Designing a minibinder against a stress-response A/B barrel domain

A protein surface rich in charged side chains poses an awkward chemical problem. Its arginines, lysines and carboxylates are already well solvated, and a binder has to repay whatever water it displaces, through salt bridges, hydrogen bonds or nonpolar contact. The site considered here, on a stress-response A/B barrel domain-containing protein, is such a surface, and the binder is a helical miniprotein of 65 residues. All structures and changes in binding described here come from computation, and none has been measured.

Target sequence: MIRHVVFFSARDRADYDRIHDGLSLLAQIPHHRHFELGRNLQGDMISDAPVDIVVYAEFEDEAALAAYKAHPLYEESIRRVRPLRDQRIAADFTAS

Starting binder sequence: NLLTLKEVINIGIIRLKEIKEKTGKLSADSVDSIYDWLRKNKGSKISEEVLDKAFQILLEIRKSQ

The predicted pose of the binder on its target:
Amino acid sequence: MIRHVVFFSARDRADYDRIHDGLSLLAQIPHHRHFELGRNLQGDMISDAPVDIVVYAEFEDEAALAAYKAHPLYEESIRRVRPLRDQRIAADFTAS
Amino acid sequence: NLLTLKEVINIGIIRLKEIKEKTGKLSADSVDSIYDWLRKNKGSKISEEVLDKAFQILLEIRKSQ
Repeated sequence: MIRHVVFFSARDRADYDRIHDGLSLLAQIPHHRHFELGRNLQGDMISDAPVDIVVYAEFEDEAALAAYKAHPLYEESIRRVRPLRDQRIAADFTAS
Repeated sequence: NLLTLKEVINIGIIRLKEIKEKTGKLSADSVDSIYDWLRKNKGSKISEEVLDKAFQILLEIRKSQ
């Protein structure tokens, strides 16, 4: 099981909803075993990292993750979100 | 002097070829990484409008590379 976490920041706070909507396309892609899209609660007191929206997904294996990234909706999500987001920070790890 | 859309697309095509040579494939992620590279390395010479337009075009162009 691969856990996929992606953190996004907005170039402009006015675009938060548009970024969220563009990322919501990812939920419709097959291949994930679990998908969540959430807004950062901004509760962490240790760091001021600019994280606005979080994608969390789970994939059975690397082939499923690759198939997800190859889906036309993955490209469409990038097309909508890239002009609006600033940072994208991602990590993939094996579930314990 | 600002780069034209055509010049930015040509730079992007060179970068696509380099990525394909190194990795064997191109994806939407490849084009997204080229956007970041262009902002970082050529950003003072590329307007945001031209960069965003070039990005949309490179997403299509990579499919035929």

The target presents Lys69, Tyr74, Glu75, Ile78, Arg79, Arg82, Pro83 and Leu84 on helices, Arg11 and Arg85 on loops, and Asp86 on a strand. The binder meets them with its second helix, which includes positions 28 to 39, and its third, which includes positions 48 to 63. Every mutation is in the binder. Each variant is made from, and compared with, the parent sequence, meaning the best design found up to that point.

The first variant has aspartate in place of Ser27, glutamate in place of Ala28 and aspartate in place of Gln56. Predicted binding is much weaker, and the binder cannot be placed reliably on the target. In the parent, Ser27 lies in a loop without lasting target contact, Ala28 rests against the target's Glu75, and Gln56 hydrogen-bonds to Arg79. A new carboxylate beside Glu75 could be repelled, but the three mutations cannot be judged separately.

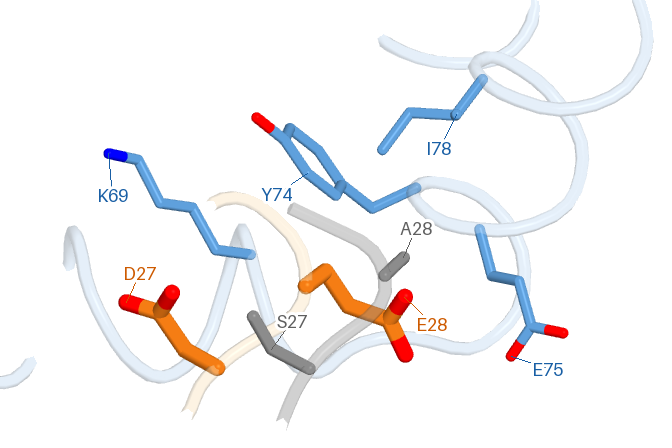
Glutamate in place of Ala28 and aspartate in place of Ser27, with target Lys69, Tyr74, Glu75 and Ile78; in the close-ups, old side chains are gray, new ones orange and target residues blue. These views use one predicted model apiece and draw its polar contacts as dashes; the discussion ignores those that don't recur across predictions.

Arginine in place of Glu48, alanine in place of Asp52 and tyrosine in place of Phe55 are together predicted to impair binding severely. No dependable arrangement of the complex emerges. The parent's Glu48 forms a salt bridge with target Arg11, Asp52 grazes Arg11 and Pro83, and Phe55 lies against Ile78 and Arg82. Pointing one arginine toward another is a plausible cause, though the other mutations may contribute.

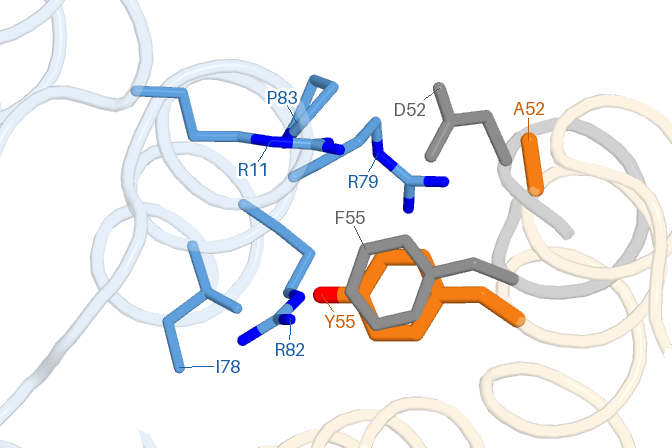
Tyrosine in place of Phe55 and alanine in place of Asp52, with target Arg11, Ile78, Arg79, Arg82 and Pro83.

With glutamate in place of Asp32, predicted affinity is essentially unchanged. The aspartate bridges to the target's Arg82 and Arg85. The longer glutamate keeps Arg85, gives up Arg82 and reaches the nonpolar Ile78, while binder Asp36 also pairs with Arg85. The gains and losses appear to cancel, and the parent stays as it is.

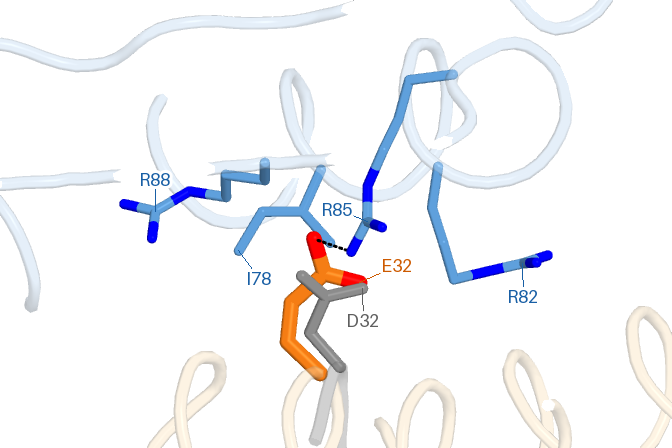
Glutamate in place of Asp32, with target Ile78, Arg82, Arg85 and Arg88.

A variant with tryptophan in place of Gln56, glutamate in place of Leu59 and lysine in place of Arg62 is expected to be a weaker binder. Tryptophan only brushes target Arg79, to which the glutamine was hydrogen-bonded. Glutamate loses the leucine's contact with Arg79 and brings negative charge near Glu75. Lysine preserves the salt bridge to Glu75, so the other two mutations are the likelier culprits.

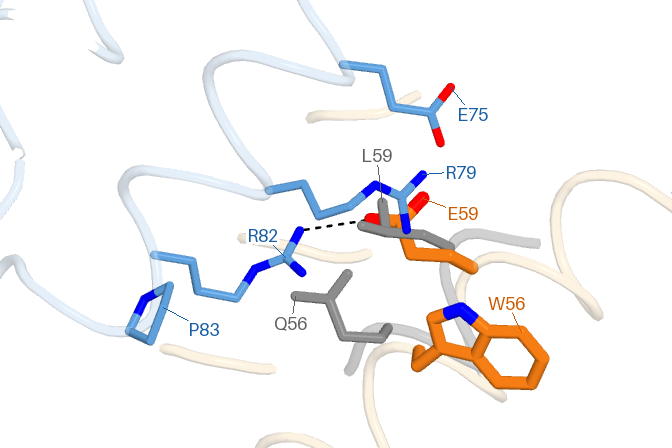
Glutamate in place of Leu59 and tryptophan in place of Gln56, with target Glu75, Arg79, Arg82 and Pro83.

Tyrosine in place of Glu48 is predicted to improve binding. The salt bridge to target Arg11 gives way to an aromatic ring lying against that arginine, and binder Arg39 no longer sits close to Arg11's positive charge. Arginine's flat guanidinium group and aliphatic stem both suit a ring, which may be worth more here than an exposed ion pair. This variant becomes the parent sequence.

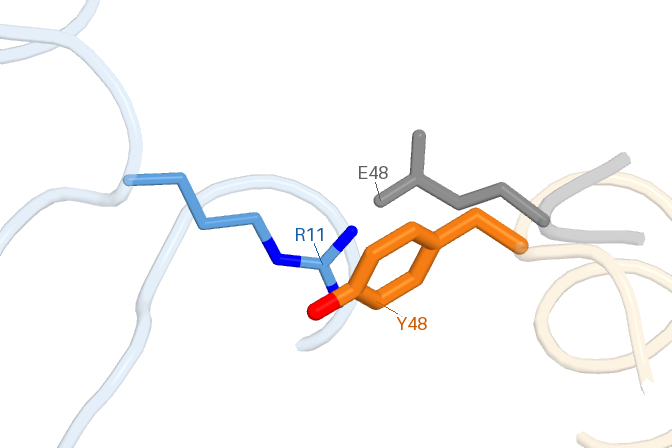
Tyrosine in place of Glu48, with target Arg11.

Predicted affinity increases with asparagine in place of Asp52, one turn along the third helix. In the current parent, the aspartate bridges to target Arg11 and touches Pro83. Asparagine keeps only the proline contact, and binder Tyr35 loses its hydrogen bond to Arg11. The contacts alone do not explain the gain, although a neutral amide may be cheaper to shield from water than a carboxylate. Asn52 is carried forward alongside Tyr48.

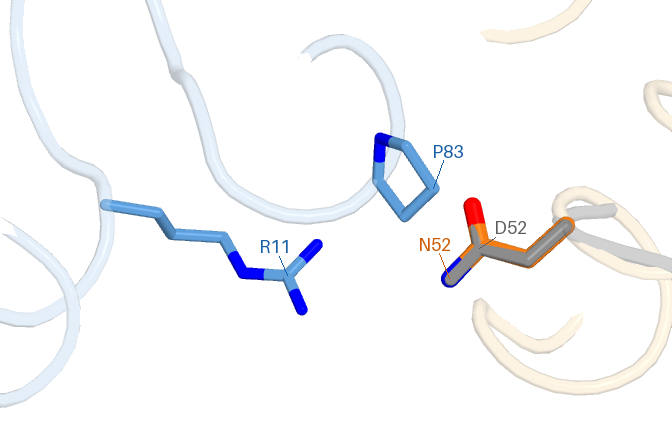
Asparagine in place of Asp52, with target Arg11 and Pro83.

The next variant combines glutamate in place of Asp32, alanine in place of Ile34 and aspartate in place of Gln56, and predicted binding is stronger. Glu32 retains the salt bridges to target Arg82 and Arg85 and also lies along Ile78 and Arg82. Asp56 trades the glutamine's hydrogen bonds with Arg79 for a salt bridge to Arg82, while position 34 has no persistent target contact in either form. Nearby, binder Asp36 switches from Arg82 to Arg85, and Tyr35 settles against Arg85.

All three mutations enter the parent sequence, and none can be credited alone. Glu32 made no difference by itself earlier, and Asp56 appeared in a much poorer variant, so their value may depend on their neighbors.

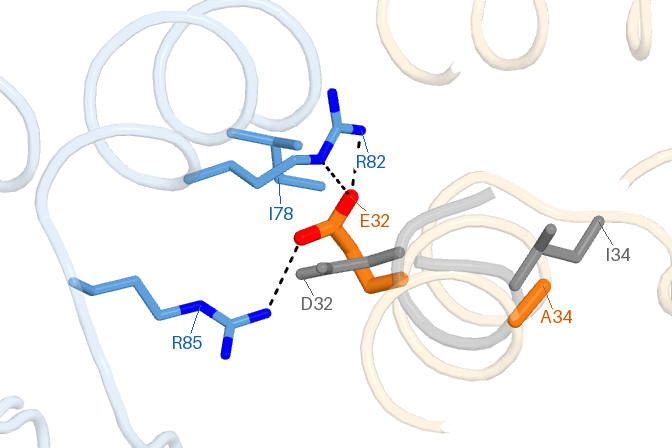
Glutamate in place of Asp32 and alanine in place of Ile34, with target Ile78, Arg82 and Arg85.

With aspartate back in place of Asn52, predicted affinity decreases sharply. The carboxylate leaves the asparagine's contact with target Pro83 and forms salt bridges to Arg11 and Arg82, while binder Glu32 loses its own bridge to Arg82. Competition for that arginine may add to the cost. In both backgrounds tested, the amide is favored even though the acid pairs with the target's charges.

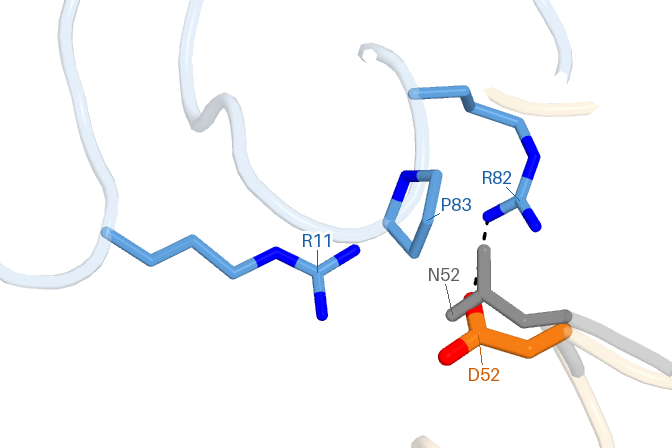
Aspartate in place of Asn52, with target Arg11, Arg82 and Pro83.

Tyrosine in place of Arg39 is expected to give a much weaker binder. Despite lying near the target's positive Arg85, the arginine forms a salt bridge with Asp86 and a hydrogen bond to its backbone. Tyrosine finds no lasting partner, and the bridge from binder Asp56 to Arg82 also disappears. Reaching Asp86 seems to need a long, positively charged side chain.

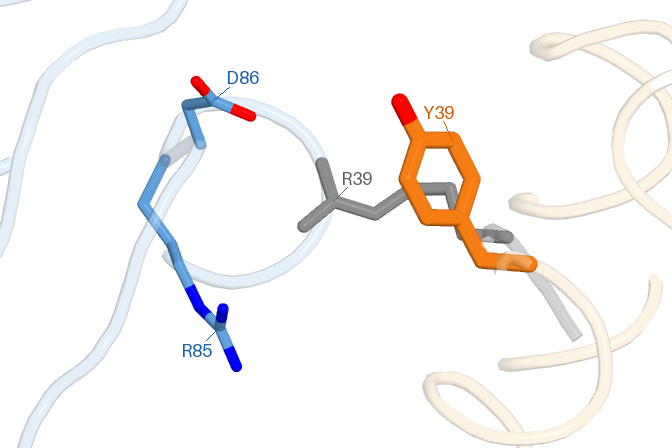
Tyrosine in place of Arg39, with target Arg85 and Asp86.

Predicted binding is far weaker with isoleucine in place of Asp29, and the position of the binder becomes uncertain. Near the start of the second helix, the aspartate pairs with target Lys69 and hydrogen-bonds to Tyr74. Isoleucine can do neither, which suggests that these polar interactions anchor this end of the interface.

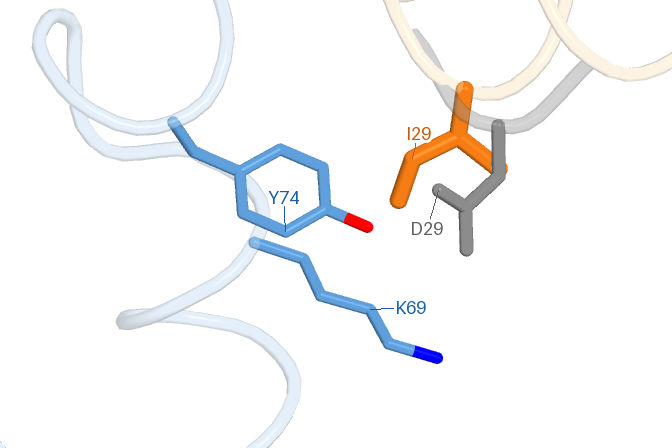
Isoleucine in place of Asp29, with target Lys69 and Tyr74.

Phenylalanine in place of Arg62 is predicted to impair binding greatly. The arginine forms a salt bridge with target Glu75, whereas the ring makes only glancing contact, and binder Leu59 loses its hold on the same glutamate. An aromatic ring offers a carboxylate little, which probably accounts for the loss.

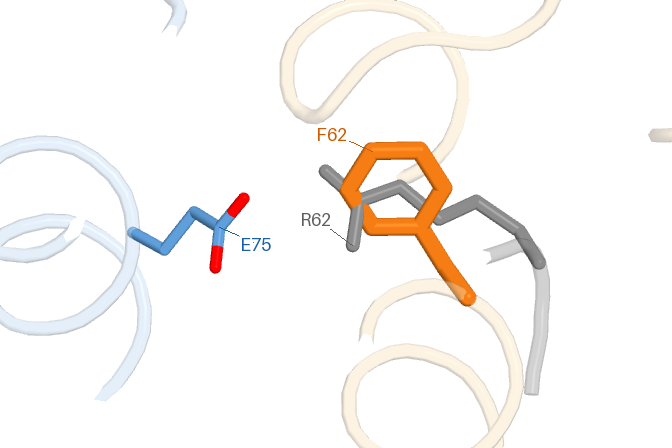
Phenylalanine in place of Arg62, with target Glu75.

With tyrosine in place of Val31, predicted affinity decreases by a large margin. Both side chains only skim target Arg82, so the direct contacts give no explanation. Binder Tyr35 loses Arg85 and Asp56 loses Arg82, hinting that the bulky ring disturbs how the helices sit.

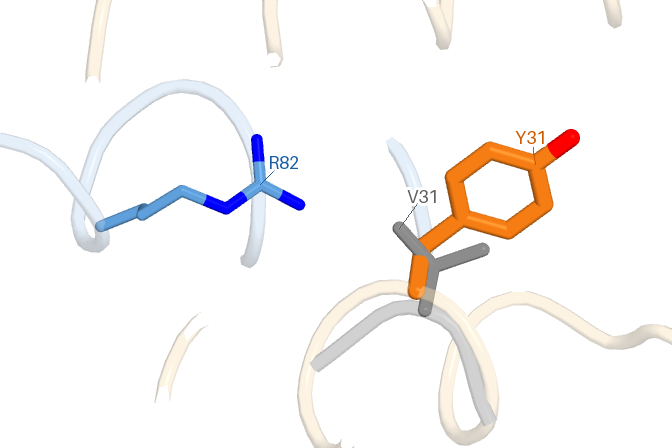
Tyrosine in place of Val31, with target Arg82.

Asparagine in place of Arg62 gives weaker predicted binding. The short, neutral side chain fails to engage target Glu75, and the salt bridges from binder Lys63 to Glu75 and from Glu60 to Arg79 vanish too. The penalty is smaller than with phenylalanine, but both results point to a need for reach and positive charge.

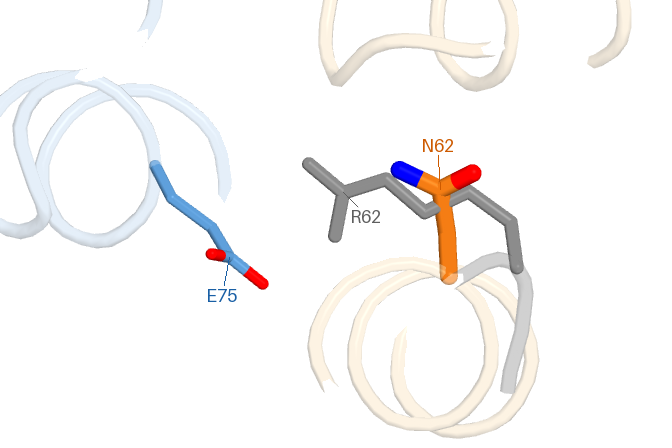
Asparagine in place of Arg62, with target Glu75.

Phenylalanine in place of Tyr48 leaves predicted binding about the same. In the current parent, the tyrosine lies against target Arg11 and Pro83 and hydrogen-bonds to Arg11 and the Pro83 backbone. Phenylalanine keeps the ring contacts without the hydrogen bonds, so the ring appears to supply most of the benefit. The parent retains tyrosine.

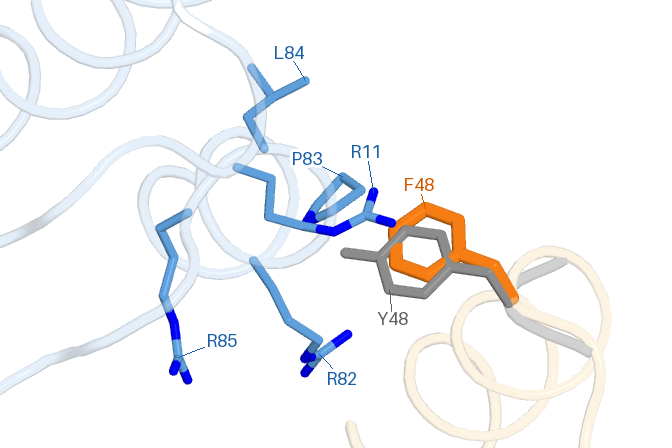
Phenylalanine in place of Tyr48, with target Arg11, Arg82, Pro83, Leu84 and Arg85.

A variant carrying glutamine in place of Arg39, glutamine in place of Phe55 and alanine in place of Leu59 is expected to be a far weaker binder. It has no well-defined placement on the target. The mutations remove the charge that pairs with target Asp86, the ring against Arg82 and the leucine against Glu75 and Arg79. Any of these losses could matter.

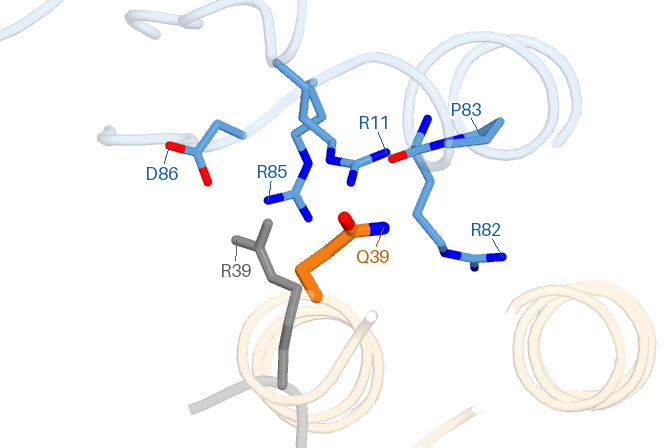
Glutamine in place of Arg39, with the variant laid onto the parent's pose, beside target Arg11, Arg82, Pro83, Arg85 and Asp86.

Predicted affinity decreases steeply with aspartate in place of Glu32, alanine in place of Asn52 and tyrosine in place of Phe55. The shorter acid keeps target Ile78 and Arg85 but loses Arg82. Alanine gives up Pro83 and scarcely reaches Arg82, while tyrosine rests on Arg82 as phenylalanine did. The blame cannot be divided, although Ala52 and Tyr55 also occurred together in an earlier variant that fared badly.

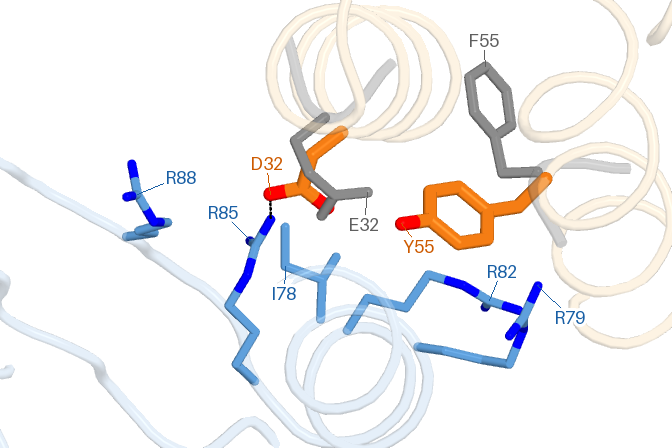
Aspartate in place of Glu32 and tyrosine in place of Phe55, with target Ile78, Arg79, Arg82, Arg85 and Arg88.

Tryptophan in place of Glu32, threonine in place of Tyr35 and glutamine in place of Asp56 are jointly predicted to impair binding heavily. The model yields no trustworthy complex. In the parent, all three positions engage target Arg82, and Glu32 and Tyr35 also hold Arg85. Removing the acids and the tyrosine ring at once probably leaves these arginines poorly matched.

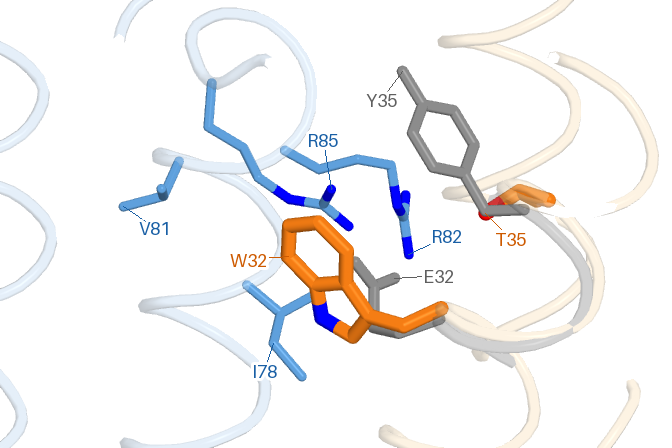
Tryptophan in place of Glu32 and threonine in place of Tyr35, with the variant laid onto the parent's pose, beside target Ile78, Val81, Arg82 and Arg85.

With alanine in place of Val31, aspartate in place of Tyr48 and isoleucine in place of Lys63, predicted binding is much weaker. Ala31 loses the valine's faint contact with target Arg82, and Ile63 loses the lysine's salt bridge to Glu75. Asp48 bridges to Arg11 but surrenders the ring contacts with Arg11 and Pro83. The outcome fits a preference for a ring at position 48, without isolating it.

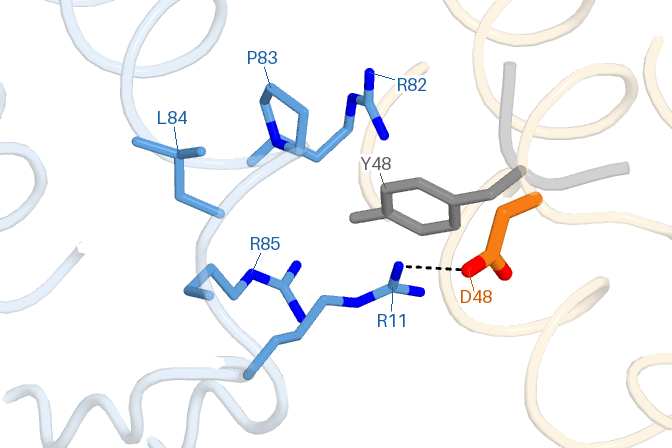
Aspartate in place of Tyr48, with target Arg11, Arg82, Pro83, Leu84 and Arg85.

Glutamate in place of Leu59, this time alone, is expected to make a weaker binder. Leucine lies against target Glu75 and Arg79, whereas glutamate loses that contact and sets its charge near Glu75. The bridges from binder Asp56 to Arg82 and Glu60 to Arg79 also break. Lost nonpolar contact and repulsion are the likely causes, consistent with the earlier variant containing Glu59.

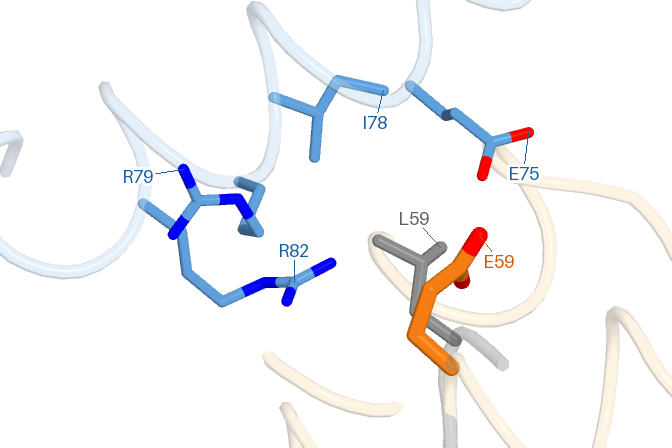
Glutamate in place of Leu59, with target Glu75, Ile78, Arg79 and Arg82.

The best design overall is the parent sequence carrying Glu32, Ala34, Tyr48, Asn52 and Asp56. Its predicted binding is far stronger than that of the starting design, and its interface is modelled with confidence.

Final binder sequence: NLLTLKEVINIGIIRLKEIKEKTGKLSADSVESAYDWLRKNKGSKISYEVLNKAFDILLEIRKSQ

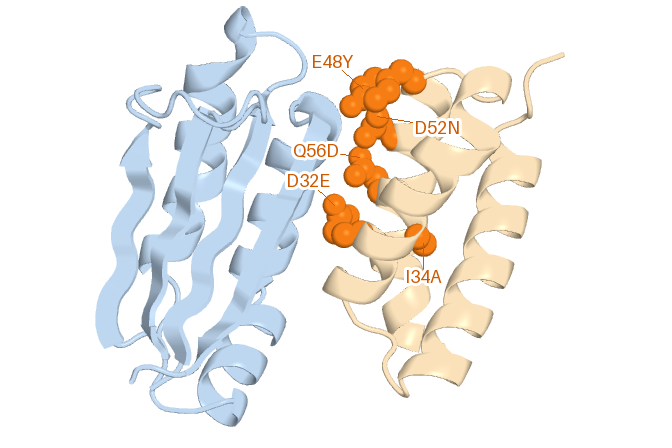
The whole final complex, with the target in pale blue, the binder in pale orange and the side chains that differ from the start as orange spheres.

Against this target, the predictions favor matched charges around the edges of the site. The binder's Asp29 serves target Lys69 and Tyr74, its Arg39 serves Asp86, and its Arg62, supported by Lys63, serves Glu75. By target Arg11 and Pro83, they favor an aromatic ring at binder position 48, either tyrosine or phenylalanine, and neutral asparagine at 52. Leucine suits position 59, against the target's Glu75 and Arg79. Around target Arg82 and Arg85, the favored arrangement mixes the binder's acids Glu32, Asp36 and Asp56 with its rings Tyr35 and Phe55, although the individual contributions are unresolved.

The predictions argue against an acid at binder position 52 or 59, a bulky ring at 31, and uncharged replacements at 29, 39 or 62. An extra salt bridge is no guarantee of stronger predicted binding here, since some of the target's arginine-rich surface appears better served by a ring or a neutral amide than by another carboxylate.